Student: The target is the minor curlin subunit from bacteria. Here are the two sequences.
Target: MGQVGTDNSARVRQEGSKLLSVISQEGGNNRAKVDQAGNYNFAYIEQTGNANDASISQSAYGNSAAIIQKGSGNKANITQYGTQKTAVVVQKQSHMAIRVTQR
Starting nanobody: DVQLVESGGGVVQPGGSLRLSCVASGYTISNSFVGWYRQAPGKEREKVAHIFPNDVTDYADSAKGRFTISRDESKNTVYLQMNSLRPEDTAAYYCRAFVQSEAALYWGQGTLVTVSS

The two are predicted to dock like this:
């Protein structure tokens, strides 16, 4: 994890094997949460700006998720229940919100 | 065995262009996470550009508007096209890829770019 700024928070919970998460936070008050279960799941969160909120939840196996937020007050949630799913969310404005659920 | 091999570096004058290649073997780069990073002498390695699944791209501020990352799946290769090069772009350039079968990030060995008159 790489963090630059004030009051950023990151939480990674992993239950299983071959699970990789990468979190990069620059700015202030950004929140990142990764919950990975199962096997061979990859999560990537990059937050540049302020008060961005990113959450990735993965289960089963072979899933890839990325959230890139460049602005302020953005919110993104990716949930992957199935196998070998891919989701990429990019928010380059402010106060954008999106939820992606893949089964 | 998975390998990433960079090429295309060299010496170029300011304002010039170079295209770097990252050829993957033992791994298919289609719909995968790949990035270019650089490290100048005495400095930390820094992001230059990322290409994500579905060919979504992202650039460091220093590269935006001058560099383009792209993927050619038929050649199992990711490129970094570098235009309007400046002396401060002088660095060793590395590609990095997420290799799903290994659940790991791999680095290439790097290719040297020197921008000077």
């Amino acid at each position: 994890m790489g963090q630059v700024g004030t009051d950023n928070s990151a939480r990674v919970r992993q239950e299983g094997s071959k699970l990789l998460s990468v979190i990069s936070q620059e700015g202030g008050n950004n929140r990142a949460k990764v919950d990975q279960a199962g096997n061979y799941n990859f999560a990537y969160i990059e937050q540049t700006g302020n008060a961005n909120d990113a959450s990735i939840s993965q289960s089963a196996y072979g899933n890839s998720a990325a959230i890139i937020q460049k602005g302020s007050g953005n919110k993104a949630n990716i949930t992957q229940y199935g196998t070998q799913k891919t989701a990429v969310v990019v928010q380059k404005q402010s106060h954008m919100a999106i939820r992606v659920t893949q089964r | 065995d998975v390998q990433l091999v960079e090429s295309g570096g060299g010496v170029v004058q300011p304002g010039g262009s170079l295209r770097l290649s990252c050829v993957a073997s033992g791994y298919t780069i289609s719909n995968s996470f790949v990035g270019w990073y650089r490290q100048a002498p005495g400095k930390e390695r820094e992001k230059v550009a990322h290409i994500f699944p579905n060919d979504v791209t992202d650039y460091a501020d220093s590269a935006k508007g001058r560099f383009t990352i792209s993927r050619d799946e038929s050649k199992n290769t990711v490129y970094l096209q570098m235009n309007s090069l400046r002396p401060e772009d002088t660095a060793a350039y590395y590609c990095r890829a997420f290799v799903q079968s290994e659940a790991a990030l791999y680095w290439g060995q790097g290719t040297l770019v020197t921008v000077s008159s």
Every complex and every verdict on binding here is computed, by scoring interfaces that a model generated, and none of it is measured.

Student: Counting straight along each chain, the first step pairs F33P in the binder's CDR1 with F98L in its CDR3. F33 packs against the target's F42 and Y44, and F98 against L20 and F42. Does the pair make this a weaker binder?

Tutor: Yes, much weaker by prediction, so the start remains the incumbent. The model can't settle on a trustworthy placement for P33 or L98, so there are no new contacts to read. Both swaps remove an aromatic ring facing F42, which may be the trouble, but the step can't divide the blame.

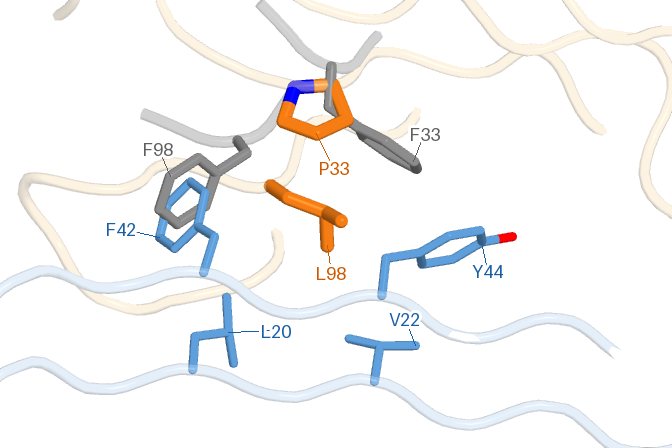
F33P and F98L near target residues L20, V22, F42 and Y44, with the old side chains gray, the new ones orange and the target's residues blue. The close-ups each come from a single predicted structure, whose polar contacts are dashed; a bond that most other predictions lack is treated as absent in the text.

Student: Next, H50M with F52L, both in CDR2. H50 hydrogen-bonds to the target's Y44, while F52 packs on Y44, A66, I68 and V88. Good idea or bad idea for binding?

Tutor: Good idea: predicted affinity rises, and M50 and L52 are carried forward. M50 now packs on Y44, and L52 keeps I68 and V88. Nearby, F33 trades Y44 for S64 and A66, and D58 adds contact with I68. A likely reason is that nonpolar side chains suit this largely nonpolar patch, though the two swaps aren't separated.

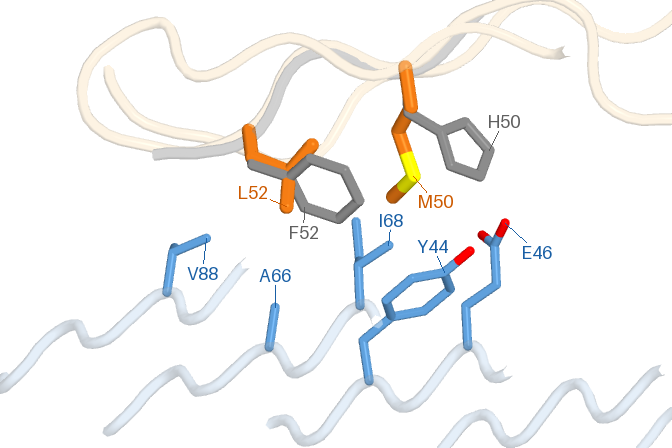
H50M and F52L beside target residues Y44, E46, A66, I68 and V88.

Student: On that incumbent, F33H comes with E102Q in CDR3. F33 packs on the target's F42, S64 and A66, and E102 only grazes K18. Is this version a better binder than the incumbent?

Tutor: No, the two are predicted to be on par, and the incumbent stays. H33 still packs on F42 and gains a hydrogen bond to S64, while Q102 has no lasting contact with the target. The new hydrogen bond may roughly repay the packing lost at A66.

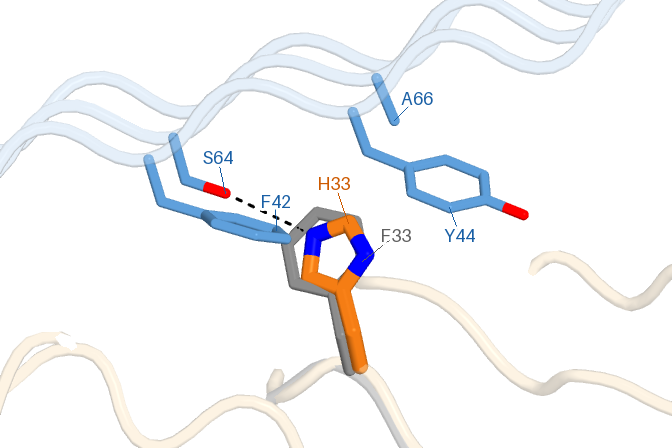
F33H beside target residues F42, Y44, S64 and A66.

Student: Characterise the effect of N31S in CDR1 together with E102Y. N31 lightly touches the target's T86, and E102 sits at the edge of K18.

Tutor: Unfavourable: binding is predicted to suffer, and neither swap is kept. S31 loses its light touch, and Y102 makes only passing contact with K18 and Y40. Contacts this faint don't explain the drop.

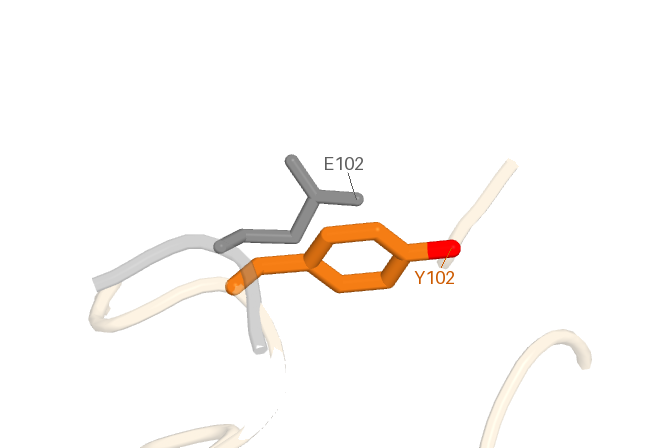
E102Y, with no target residue close enough to be drawn.

Student: Now D58T in CDR2 and L105G in CDR3. D58 forms salt bridges with the target's K70 and K92 and packs on I68, although it also lies near the like-charged E46. L105 packs on L20. Does this pair weaken the binder?

Tutor: Yes, by a wide margin in the predictions, so both swaps are dropped. T58 hydrogen-bonds to E46 and K70, but it has no charge to offer the two lysines. G105 has no side chain to place on L20, and A103 loses K18 as well. Lost charge pairing and lost packing are both plausible causes, and the step doesn't separate them.

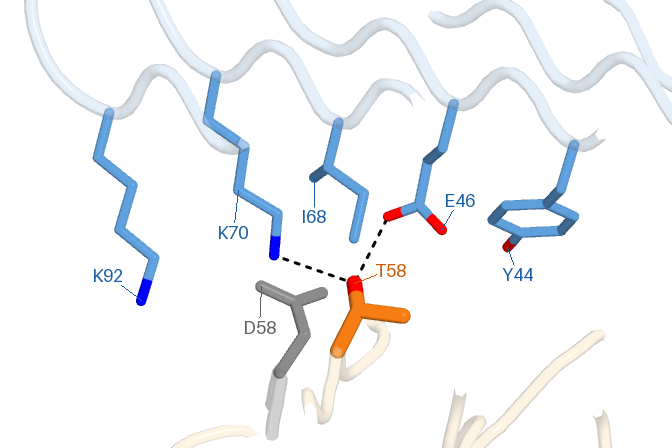
D58T beside target residues Y44, E46, I68, K70 and K92.

Student: Q100Y and A104L, both in CDR3: good or bad for binding? Q100 hydrogen-bonds to S64 and to the backbone of Y40, G62 and N63, and also packs on G62. A104 brushes L20.

Tutor: Bad: predicted binding drops sharply, and the incumbent stands. Y100 merely skims Y40 and S64, and L104 finds no stable partner. The likeliest loss is Q100's set of hydrogen bonds, though A104L can't be cleared.

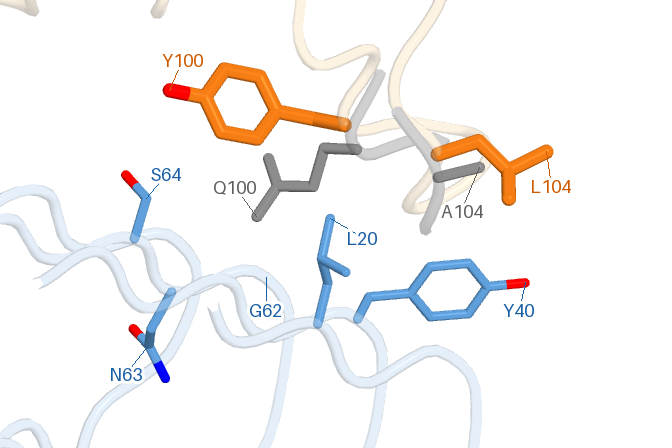
Q100Y and A104L near target residues L20, Y40, G62, N63 and S64.

Student: The next step joins L52I to F98L. L52 packs on the target's I68 and V88, and F98 on V22, F42 and Y44. Is this the better binder?

Tutor: No, it's predicted to be the poorer one, so L52 and F98 remain. I52 makes only light contact with A66, I68 and V88. L98 keeps V22 and F42 but loses Y44, and L105 comes away from L20. Thinner nonpolar packing is a reasonable inference, with the share of each swap unknown.

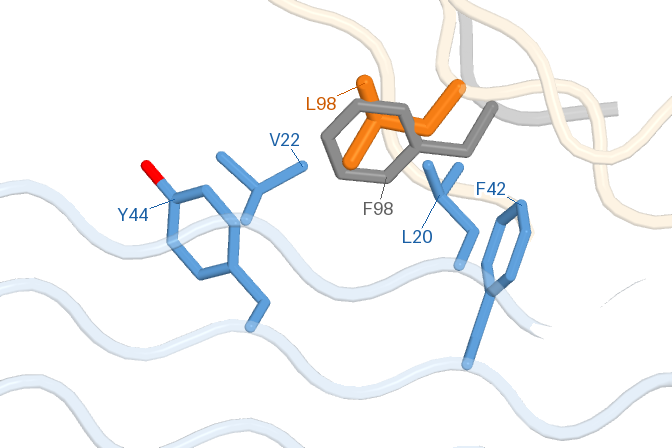
F98L beside target residues L20, V22, F42 and Y44.

Student: Characterise N54G with V56I, both in CDR2. N54 has no lasting contact with the target, and V56 lightly touches V88 and V90.

Tutor: Favourable: binding is predicted to improve, and G54 and I56 join the incumbent. G54 still touches nothing steadily, while I56 now packs properly on V88. Isoleucine's extra nonpolar bulk may help there, but G54 could also contribute in a way the contacts don't show.

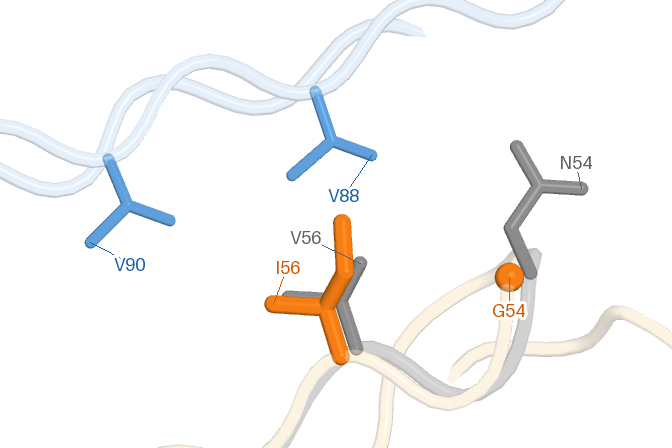
N54G and V56I near target residues V88 and V90.

Student: P53Q in CDR2 now comes with L105I in CDR3. P53 packs on the target's T86, and L105 on L20. Does that weaken the binder?

Tutor: Yes, it's predicted to be weaker, and the incumbent holds. Q53 keeps its packing on T86 and adds a hydrogen bond to it, and I105 still packs on L20. The edited positions therefore don't account for the loss. Elsewhere L52 lets go of I68, which may matter.

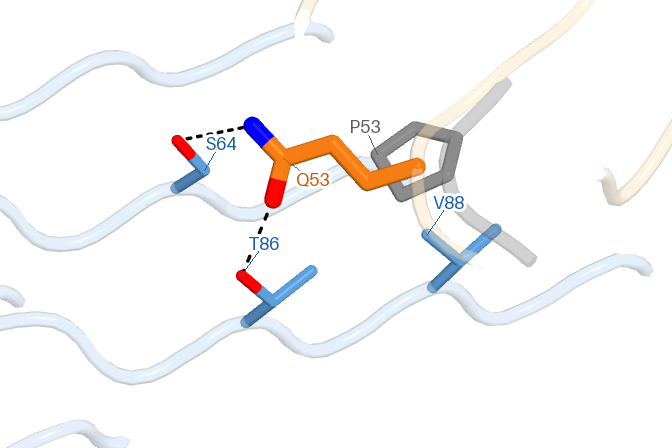
P53Q beside target residues S64, T86 and V88.

Student: Y59P in CDR2 plus Q100W in CDR3: good idea or bad? Y59 makes a hydrogen bond to the target's K70 through its own backbone. Q100 hydrogen-bonds to S64 and to the backbone of Y40.

Tutor: Bad idea: the predicted loss is large, and neither swap survives. P59 keeps the backbone hydrogen bond. W100 packs on Y40 and G62 but makes no hydrogen bond, and D58 loses its salt bridge with K92. Giving up polar contacts for bulk is the likely cost, though proline's rigidity could also play a part.

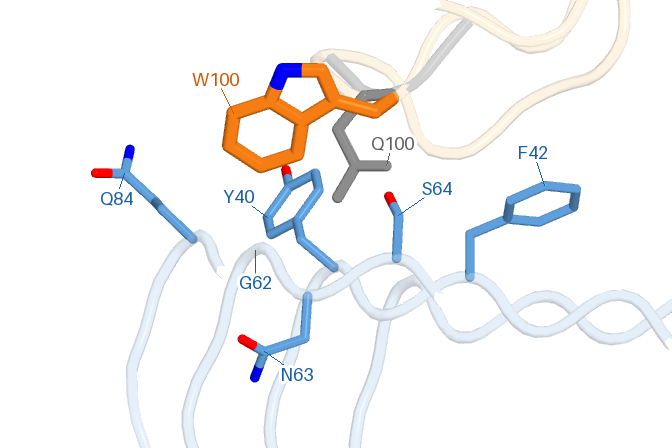
Q100W near target residues Y40, F42, G62, N63, S64 and Q84.

Student: Then L52F with L105F. L52 packs on the target's I68 and V88, and L105 on L20. Is the double swap better than the incumbent?

Tutor: No, it's predicted to bind less well, so both leucines stay. Yet F52 packs on Y44 and A66 as well as I68 and V88, and F105 reaches V22 and F42 besides L20. The added packing doesn't explain a poorer result; all the contacts show on the other side is that K47 no longer packs on E46, nor D58 on I68.

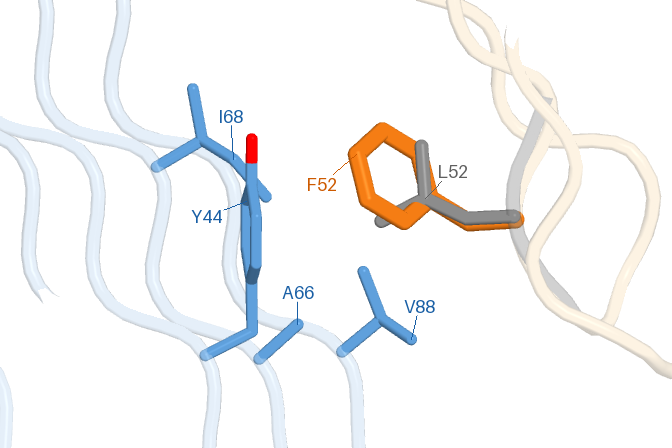
L52F beside target residues Y44, A66, I68 and V88.

Student: Characterise T57S in CDR2 with F98Y in CDR3. T57 just touches the target's K92, and F98 packs on L20 and F42.

Tutor: Favourable: predicted binding improves, and S57 and Y98 are carried forward. S57 keeps its light touch, and Y98 keeps both L20 and F42. P53 gains V88, while Q100 loses its hydrogen bonds to S64 and the Y40 backbone. Tyrosine keeps the aromatic ring and adds a polar group, which may suit this spot, but the contacts don't prove it or rule out a role for S57.

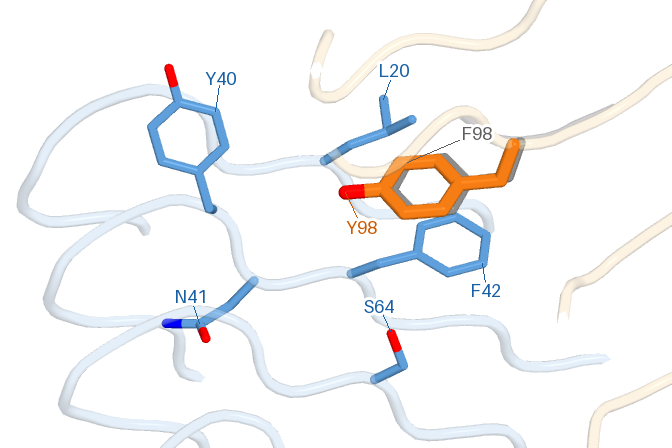
F98Y near target residues L20, Y40, N41, F42 and S64.

Student: On the new incumbent, P53A is paired with Y98Q. P53 packs on the target's T86 and V88, and Y98 on L20 and F42. Does this make a weaker binder?

Tutor: Yes, far weaker according to the predictions, and the incumbent is unchanged. A53 keeps only T86, and Q98 keeps only F42. Q100 recovers hydrogen bonds to S64 and the Y40 backbone, but loses the one to the G62 backbone. Both new side chains offer less nonpolar surface, a probable reason that leaves the blame shared.

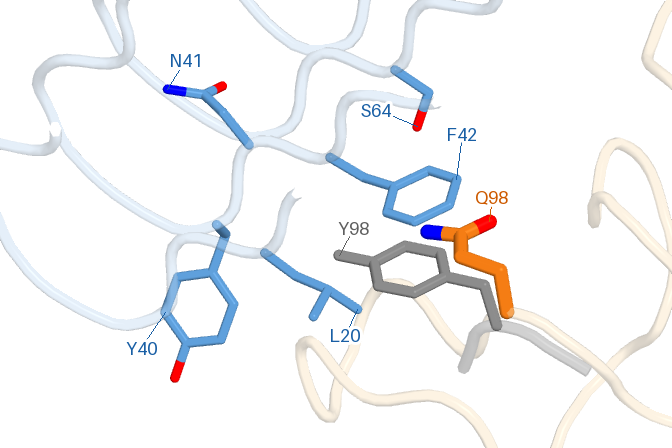
Y98Q near target residues L20, Y40, N41, F42 and S64.

Student: L52Y with E102D: good or bad for binding? L52 packs on the target's I68 and V88, and E102 lightly touches K18.

Tutor: Bad: predicted binding falls, and L52 and E102 stay. Y52 holds I68 and V88 and adds Y44, while D102 still grazes K18. D58 loses its packing on I68, but the contacts give no clear account of the drop.

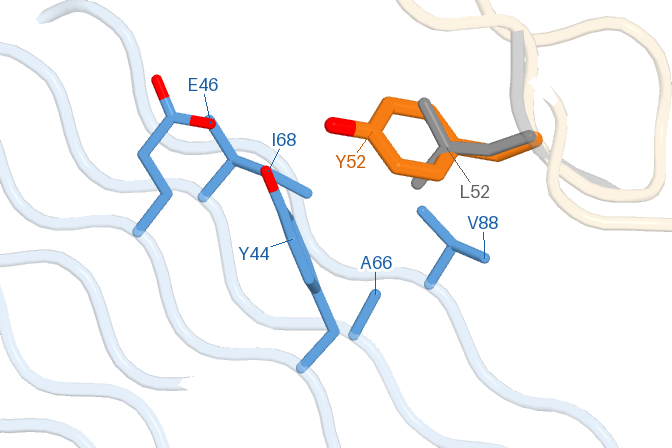
L52Y beside target residues Y44, E46, A66, I68 and V88.

Student: F33M in CDR1 now joins L52R in CDR2. F33 packs on the target's F42, S64 and A66, and L52 on I68 and V88. Is this the better binder?

Tutor: No, it's predicted to be much poorer, and the incumbent remains. Neither new side chain gets a placement worth trusting, so contacts can't be compared. Putting arginine's charge against nonpolar I68 and V88 is a likely problem, though losing F33's ring may add to it.

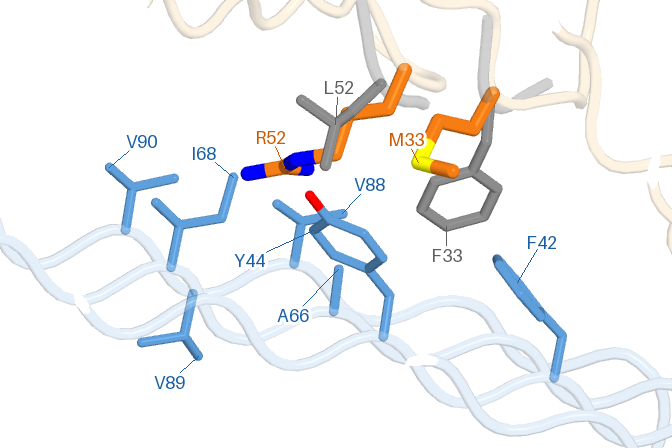
F33M and L52R, laid onto the earlier design's pose, near target residues F42, Y44, A66, I68, V88, V89 and V90.

Student: Characterise L52M with Y59E. L52 packs on the target's I68 and V88, and Y59 offers K70 a backbone hydrogen bond.

Tutor: Neutral: predicted binding is about the same, so the incumbent isn't replaced. M52 packs on the same two residues, and E59 keeps the backbone hydrogen bond. That fits one nonpolar side chain standing in for another at 52, and a contact at 59 that doesn't come from the side chain.

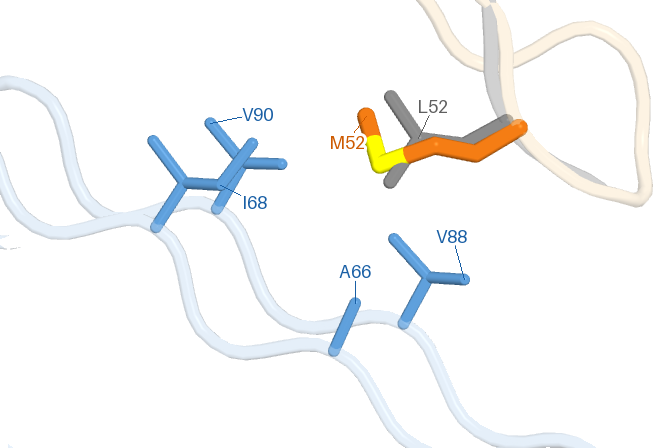
L52M beside target residues A66, I68, V88 and V90.

Student: S57Y and Y98F come next. S57 lightly touches the target's K92, and Y98 packs on L20 and F42. Does the pair weaken the binder?

Tutor: Yes, greatly, by prediction, and S57 and Y98 stay. Y57 has no lasting contact, whereas F98 still packs on L20 and F42. Q100 regains hydrogen bonds to S64 and the Y40 backbone, but D58 loses its salt bridge with K92. Tyrosine's bulk at 57 may disturb that charge pair, though the swap at 98 can't be excluded.

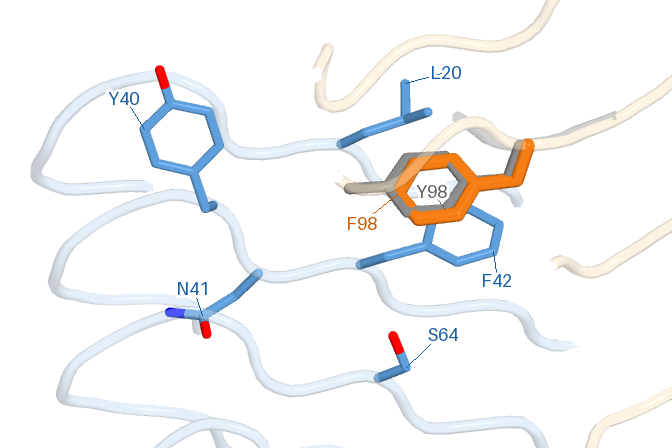
Y98F near target residues L20, Y40, N41, F42 and S64.

Student: And L52Q with S101W in CDR3, good idea or bad? L52 packs on the target's I68 and V88, and S101 skims Y40.

Tutor: Bad idea: predicted binding drops heavily, and both swaps are rejected. Q52 keeps V88 but loses I68, W101 still only skims Y40, and P53 comes off V88. A polar side chain probably suits this nonpolar patch poorly, with S101W a possible accomplice.

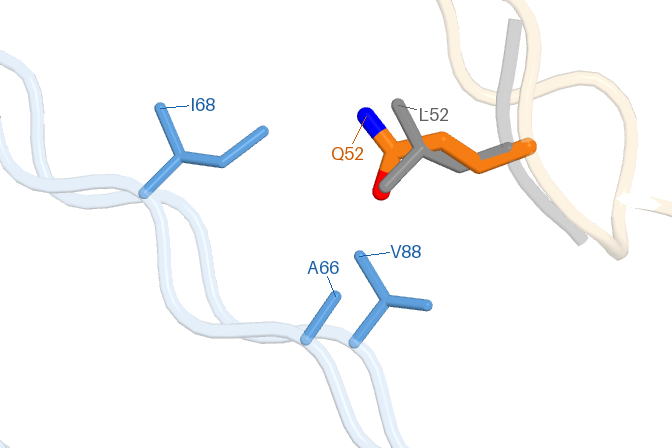
L52Q beside target residues A66, I68 and V88.

Student: Which design is the overall best, then?

Tutor: The incumbent from the T57S and F98Y step. It carries H50M, F52L, N54G, V56I, T57S and F98Y, and is predicted to bind far better than the start.
Final design: DVQLVESGGGVVQPGGSLRLSCVASGYTISNSFVGWYRQAPGKEREKVAMILPGDISDYADSAKGRFTISRDESKNTVYLQMNSLRPEDTAAYYCRAYVQSEAALYWGQGTLVTVSS

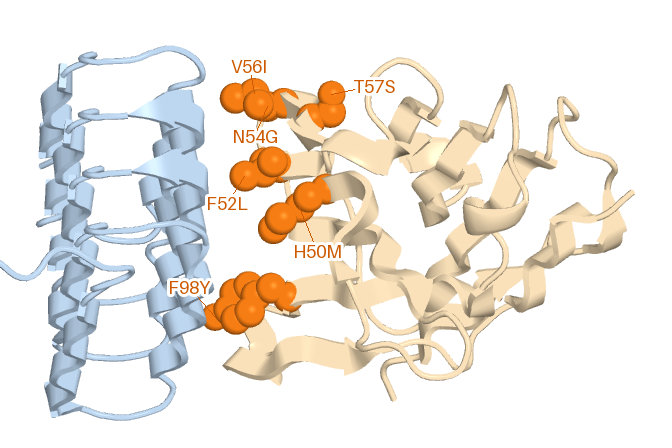
The whole final complex, with the target pale blue, the binder pale orange, and the side chains that differ from the start as orange spheres.

Student: So what does this target want from a binder?

Tutor: The predictions favor a nonpolar core in CDR2. Position 52 wants leucine, or about equally methionine, on the target's I68 and V88. Glutamine and arginine there came with large losses, and isoleucine, phenylalanine and tyrosine with plain ones, always alongside another swap. M50 on Y44, I56 on V88 and P53 on T86 and V88 complete that surface.

Position 58 favors an acid facing K70 and K92, despite E46 nearby. Its one replacement, threonine, fared badly, but together with L105G. At 59 the contact comes from the backbone, so the side chain looks freer.

Aromatic rings suit 33 and 98, around F42. Histidine at 33 held level, and tyrosine is the current choice at 98, though its edge over phenylalanine was never isolated. Position 100 favors glutamine, whose side chain hydrogen-bonds to the G62 backbone; both bulky aromatic replacements went with large losses. Position 105 wants a nonpolar side chain on L20, and leucine remains the safest choice.

What to avoid is charge or polarity against I68 and V88, bulk at 100, and the assumption that more contact means better binding: L52F with L105F gained packing and was still predicted to be worse. Nearly all these lessons come from paired swaps, so each deserves a test on its own.